Engineer: The surface this binder covers is a mostly helical face of a bacterial GatB/YqeY domain protein, where charged side chains surround a few hydrophobic patches.

Target sequence: MSLKERLTEDMKQAMKSKEAGKLHLSVIRMVRANIKNVEIDSKQELSDDGVLDVVAKEVKMRRDSIEEFKKGNRPDLVENLEQEVAILMNYLPEQLSEAEVRTLVEQAVVEAKAVSPKDMGKVMAVLMPKVKGRADGKLVNTIVRELLNQ

Starting minibinder, 94 residues: SIEEEISDLVQDILNAELFHAIAILRGKITLEKAKKNIVNFAGFLVSDAGFTFTEDLYQRLLKGAKIFAKDQGVSDEAYKIIIKFIKELKKKLA

Structure prediction before any mutation:
Amino acid sequence: MSLKERLTEDMKQAMKSKEAGKLHLSVIRMVRANIKNVEIDSKQELSDDGVLDVVAKEVKMRRDSIEEFKKGNRPDLVENLEQEVAILMNYLPEQLSEAEVRTLVEQAVVEAKAVSPKDMGKVMAVLMPKVKGRADGKLVNTIVRELLNQ
Amino acid sequence: SIEEEISDLVQDILNAELFHAIAILRGKITLEKAKKNIVNFAGFLVSDAGFTFTEDLYQRLLKGAKIFAKDQGVSDEAYKIIIKFIKELKKKLA
């Protein structure tokens, strides 16, 4: 079952679940609308990889908003956004821990024969297929920079 | 009920507008791209629910935005952007 098919099916189930499904329905409708927007702009249907990119972007926007609401001392808004993130995470592959990301980066550095920050592109080429949709891009970049700078 | 469905639509649109307003203020997206996203999202949402974008829905969005901004503690800058989005919806969907 494709991610688009999963989103459609989950939308139908959320519509049947009245109050219990309201937040799920809202999140799914947002994702589906953004998928449609990307497809219109590119004039092609998104693959599962493209859908995954949309979902990951929706997570990032909400995490950025969570940081802002924490600074503004708004824990009520943080709780809502955290629930929405949890819903979105169901459509992403299982997330890697920081330790798992570090292990993968170490392996990628060795495999790419990287010795300095100028080798970042070689490291990312090896690493990307293994971390795409499974780790925060900011965390990955931080760890790669650490290892390439000793 | 129909009134509950309309209330849910209004809430969904306002939530999307807030997220995009914050993204604009943080420099993550341009106003024009955000407007396009909002118009497409709202158009899809309204059509999916079996409604059309009416003057009544527009007025409900305007009234709802005032209450929403107060309840969510949004800045004057974010509120102005939300109003720009609502006016764009009327321009493109009405």

How do they fit together?

Analyst: The binder's first helix lies against target Met30, Phe69 and Leu81, its second follows the target helix from Arg29 to Asp41, and its third reaches target Arg74 and Leu77. All structures and outcomes here are computed, not measured.

Engineer: With that as the baseline, what does F44W do?

Analyst: Predicted affinity is about unchanged, so Phe44 stays. On the binder's second helix, it rests against target Arg32 and Ala33. The larger tryptophan gives no reliable pose, so its contacts cannot be compared.

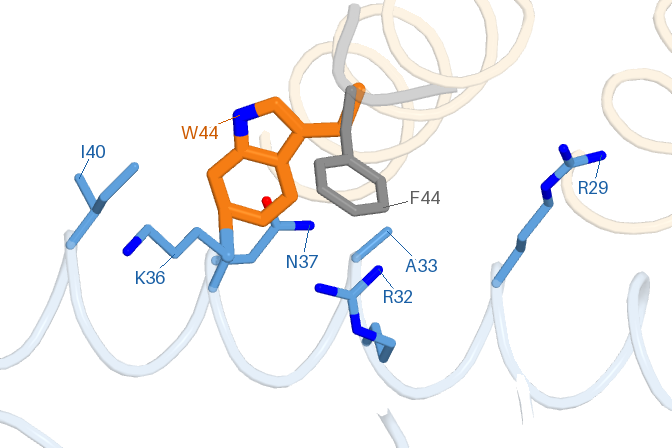
F44W, with the old side chain gray, the new one orange and target residues, including Arg32, Ala33 and Lys36, blue. Dashes in these pictures mark polar contacts in a single prediction; the discussion ignores those that don't recur across predictions.

Engineer: And L45M, next door?

Analyst: It is expected to enhance affinity and becomes the baseline. Binder Leu45 packs against target Arg29, while methionine also reaches Ala33, perhaps because its unbranched chain bends more easily. Elsewhere, the binder's first helix gains contacts with target Met30 and Met61, and its second loses some.

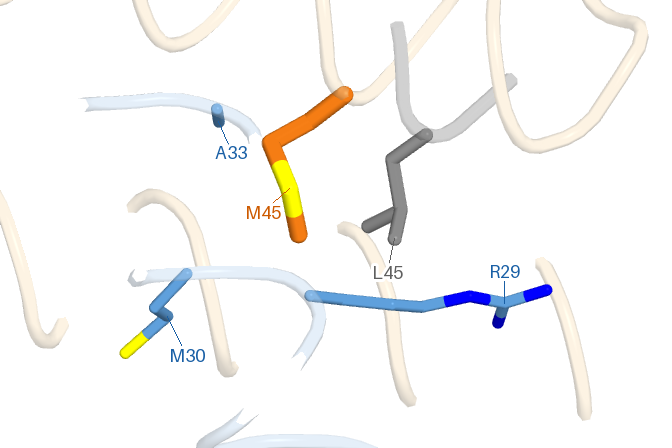
L45M beside target Arg29, Met30 and Ala33.

Engineer: What about N40D/F44L?

Analyst: The calculation disfavors the pair. Binder Asn40 hydrogen-bonds to target Asn37, which aspartate only grazes. Leu44 keeps the phenylalanine's current partners, target Ala33 and Lys36, but binder Asp48 loses its salt bridge to target Arg29. The lost polar contacts may matter, though neither substitution can be blamed alone.

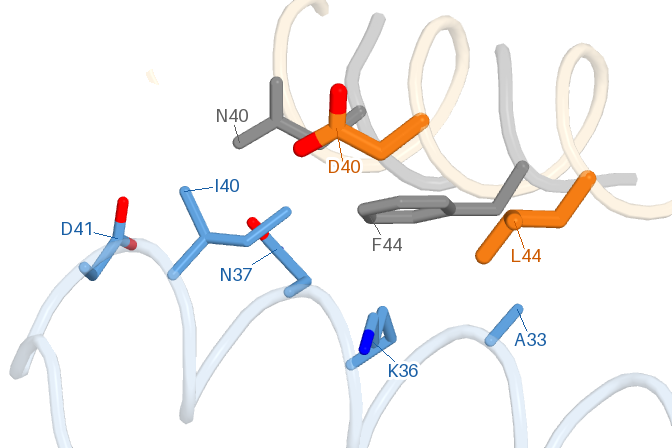
N40D/F44L with target Ala33, Lys36, Asn37 and Asp41.

Engineer: How does D48N compare?

Analyst: It scores below the baseline. Binder Asp48, on the second helix, pairs with target Arg29, whereas asparagine finds no lasting partner. Their shapes are similar, so the negative charge is probably what counts. Binder Asp12 also loses its packing against target Met30.

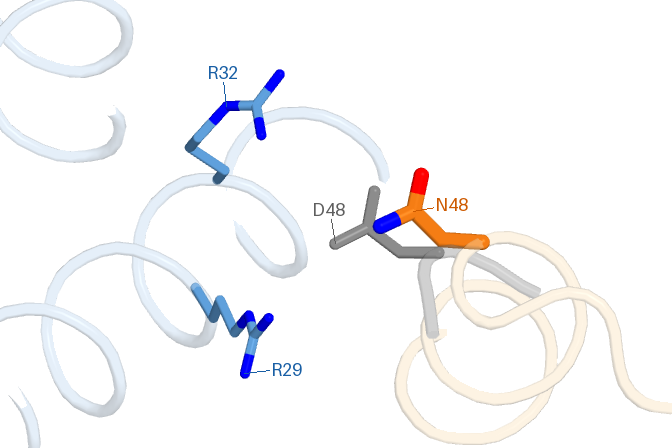
D48N near target Arg29 and Arg32.

Engineer: On the third helix, what does Q72Y do?

Analyst: The predicted effect is neutral, and it is not kept. Binder Gln72 touches target Leu77, and tyrosine adds Phe69, while binder Lys28 gains a salt bridge to target Asp64. Added contacts need not improve a design.

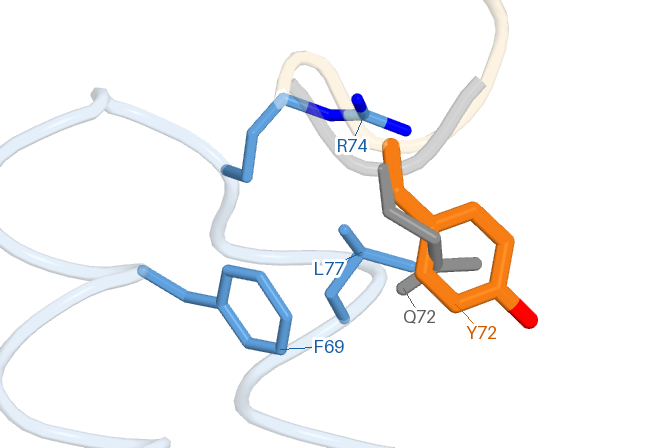
Q72Y with target Phe69, Arg74 and Leu77.

Engineer: What happens with M45E?

Analyst: It scores about level with the baseline, so methionine stays. Glutamate gives up target Ala33 but still lies along Arg29 and forms a salt bridge with it. The pose shifts, and binder Asp12 loses target Ser26 and Met30, so gains and losses may cancel.

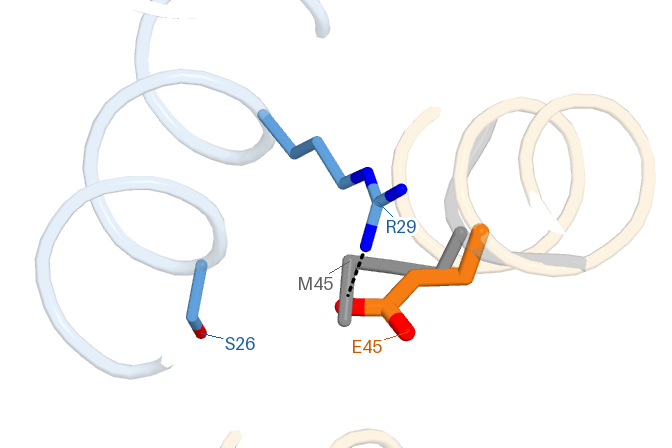
M45E near target Ser26 and Arg29, with the old binder laid onto the new pose.

Engineer: And D12N, on the first helix?

Analyst: That is expected to reduce affinity. Binder Asp12 hydrogen-bonds to target Ser26 and leans on Met30, and asparagine holds neither. A charged carboxylate is plausibly the better acceptor for the serine hydroxyl.

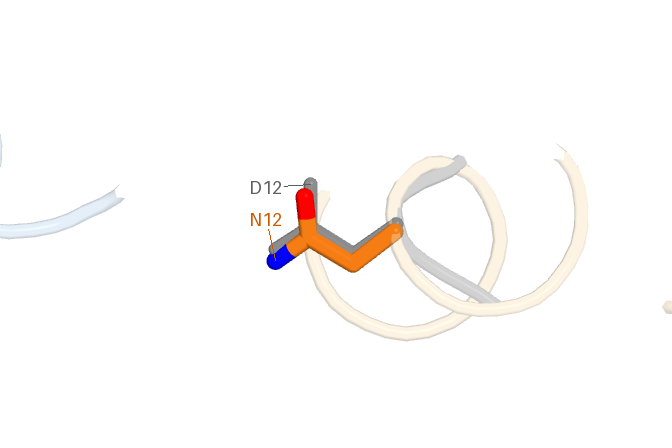
D12N, with the old binder laid onto the new pose.

Engineer: What about reversing a charge with R26E?

Analyst: The predicted effect is negative. Binder Arg26, on the first helix, forms salt bridges with target Asp64, Glu67 and Glu68, despite sitting near Lys71. The glutamate design has no dependable pose, but repulsion from that acidic cluster is a reasonable inference.

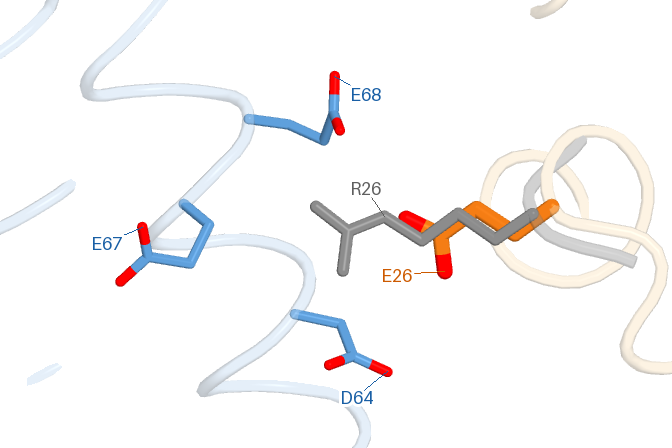
R26E with target Asp64, Glu67 and Glu68.

Engineer: And its neighbor, L25F?

Analyst: The calculation is indifferent, and leucine stays. Neither side chain at binder position 25 makes sustained contact with the target, so the ring apparently has nothing to offer.

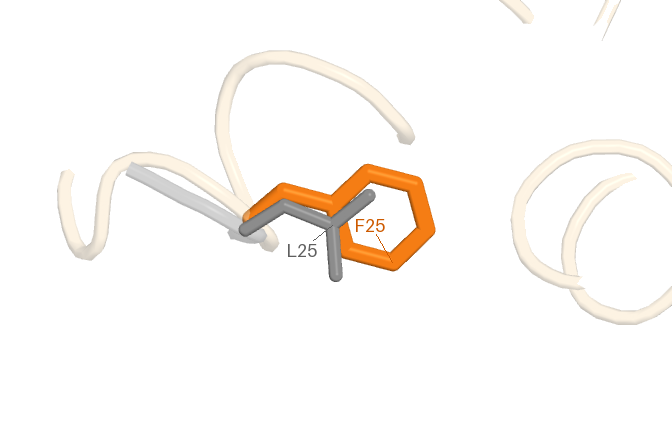
Close-up of L25F on the binder.

Engineer: How does I22N fare?

Analyst: It is expected to hurt badly. Binder Ile22, on the first helix, nestles against target Ser65 and Glu68. Even polar residues offer carbon atoms for packing, and an amide may suit that spot poorly. This is tentative, because the new pose is uncertain.

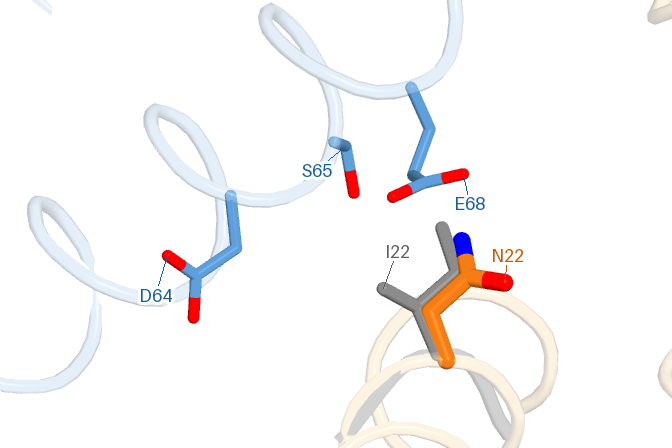
I22N near target Asp64, Ser65 and Glu68, with the variant laid onto the earlier design's pose.

Engineer: What does N37S do on the second helix?

Analyst: It leaves predicted affinity about the same and is not carried forward. The binder's Asn37 only brushes the target's Asn37. Serine hydrogen-bonds to that residue, including through backbone, but binder Lys33 loses its salt bridge to target Asp41, possibly offsetting the gain.

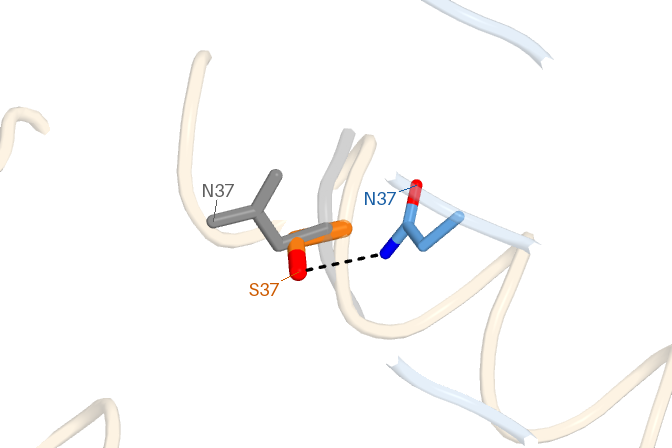
The binder's N37S beside target Asn37.

Engineer: And Q72H/V74L?

Analyst: The pair is expected to enhance affinity greatly, and both substitutions enter the baseline. Binder His72 keeps glutamine's contact with target Leu77 and adds Phe69. Binder position 74, in a loop, has no persistent target contact as valine or leucine. Tyrosine at 72 reaches the same partners without benefit, so the contacts do not explain this gain, and neither substitution earns sole credit.

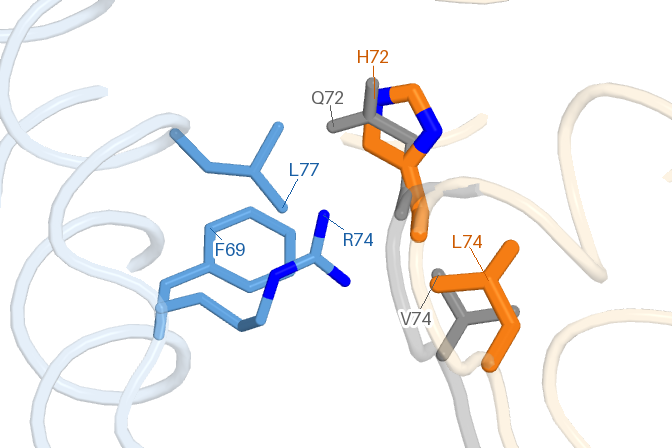
Q72H/V74L with target Phe69, Arg74 and Leu77.

Engineer: From that baseline, what about I22Y?

Analyst: It is disfavored by the calculation. Tyrosine retains isoleucine's packing against target Glu68 but loses Ser65, and binder Arg26 loses its bridge to target Glu67. The ring may be too bulky to sit where isoleucine does.

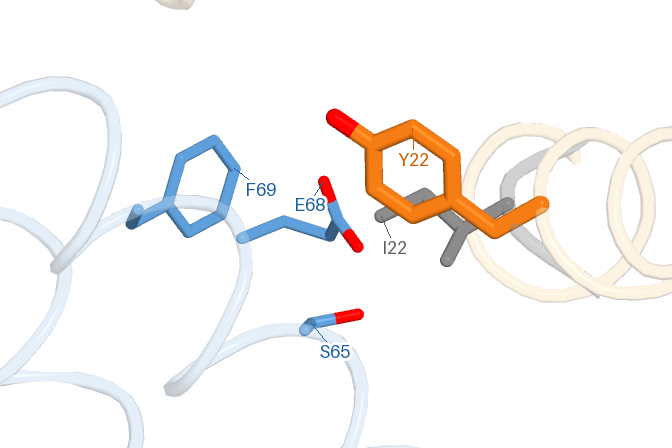
I22Y with target Ser65, Glu68 and Phe69.

Engineer: How about F19Y/I22A?

Analyst: That design scores far below the baseline. Binder Phe19, on the first helix, sits among target Met61, Arg62, Ser65 and Leu81. Tyrosine adds a hydrogen bond to Arg62 but loses Ser65. Binder Ala22 hardly reaches Ser65 and loses Glu68. Poorer packing around Ser65 would fit the other results at position 22, although the two substitutions cannot be separated here.

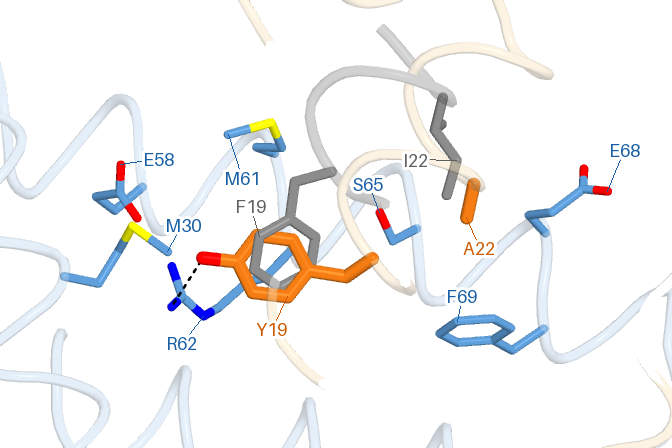
F19Y/I22A with target Met61, Arg62, Ser65 and Glu68.

Engineer: What does D71L do on the third helix?

Analyst: It is expected neither to help nor to hurt, so Asp71 remains. Both residues make a backbone hydrogen bond with target Arg74, which presumably depends little on the binder's side chain.

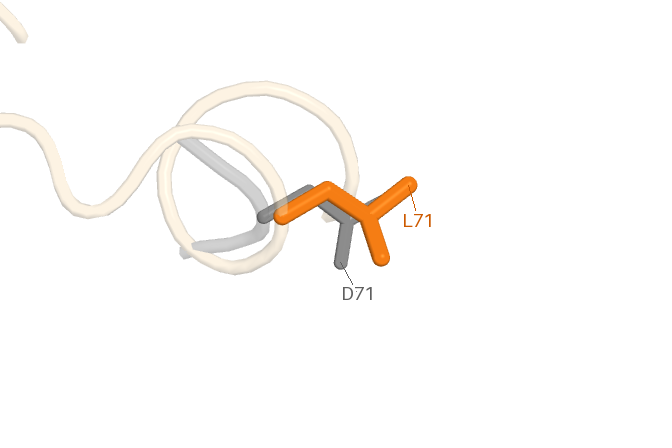
Close-up of D71L on the binder.

Engineer: And N40Q?

Analyst: It roughly ties with the baseline, which keeps Asn40. Both amides pack against and hydrogen-bond to target Asn37, with the glutamine bond involving backbone. The longer side chain also bonds to target Asp41, without evident benefit.

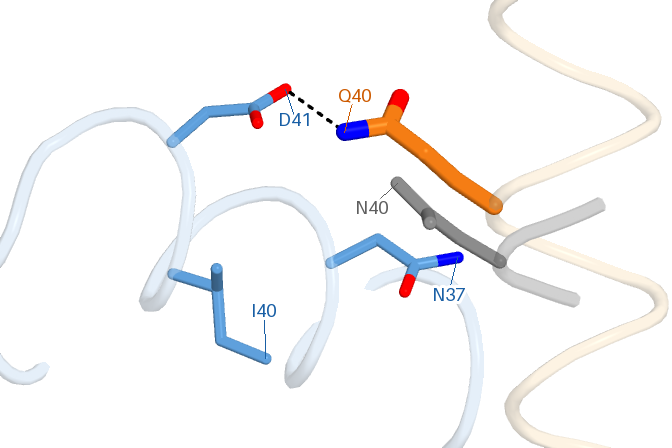
N40Q with target Asn37, Ile40 and Asp41.

Engineer: What about A49Q?

Analyst: The predicted effect is positive, and the substitution is kept. Binder Ala49, on the second helix, has no stable target contact, whereas glutamine lies against target Arg29, probably thanks to its greater reach. Binder Asn37 also gains a backbone hydrogen bond with target Asn37.

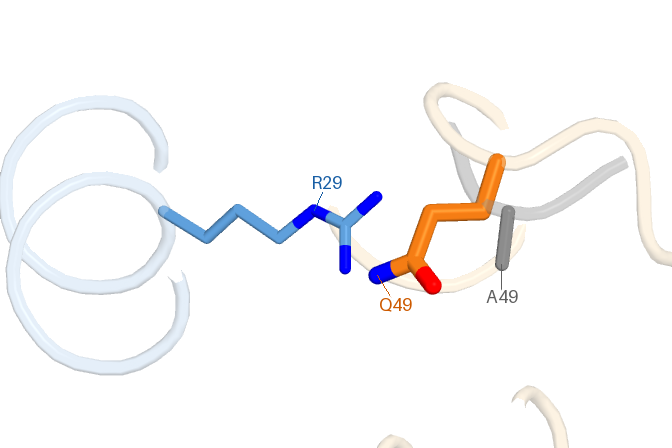
A49Q beside target Arg29.

Engineer: Which design ranks highest overall?

Analyst: The one carrying L45M/A49Q/Q72H/V74L. It scores far above the start, and its interface is predicted with confidence.

Its sequence: SIEEEISDLVQDILNAELFHAIAILRGKITLEKAKKNIVNFAGFMVSDQGFTFTEDLYQRLLKGAKIFAKDHGLSDEAYKIIIKFIKELKKKLA

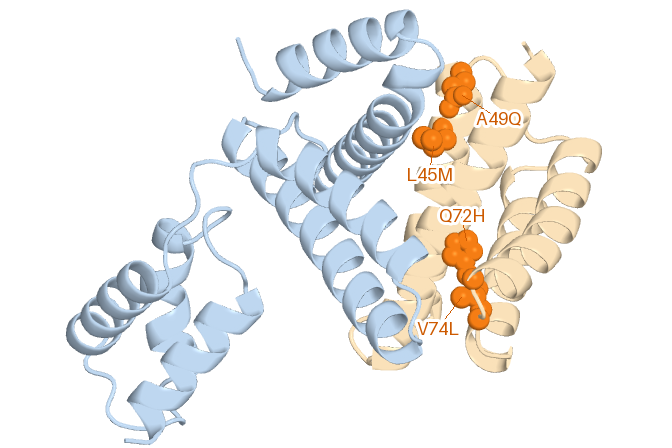
The final complex, with the target pale blue, the binder pale orange and side chains that differ from the start as orange spheres.

Engineer: So what does this target want from a binder?

Analyst: On the binder's first helix, the predictions favor a medium-sized hydrophobic side chain at 22, with isoleucine against target Ser65 and Glu68, alongside Phe19 among target Met30, Met61 and Leu81. They also favor well-matched charged groups: binder Arg26 at the acidic cluster, Asp12 at target Ser26, and Asp48 beside the target's arginines, pairing with Arg32 in the final design.

On the second helix, they favor long, flexible side chains near target Arg29, as with Met45 and Gln49, and accept either amide at 40 and either phenylalanine or tryptophan at 44. Binder His72, against target Phe69 and Leu77, is favored together with Leu74. Binder positions 25, 37 and 71 tolerate the substitutions tried.

The predictions argue against neutralizing binder Asp12 or Asp48, reversing the charge of Arg26, combining Asp40 with Leu44 or Tyr19 with Ala22, and putting a polar amide or a bulky ring at position 22.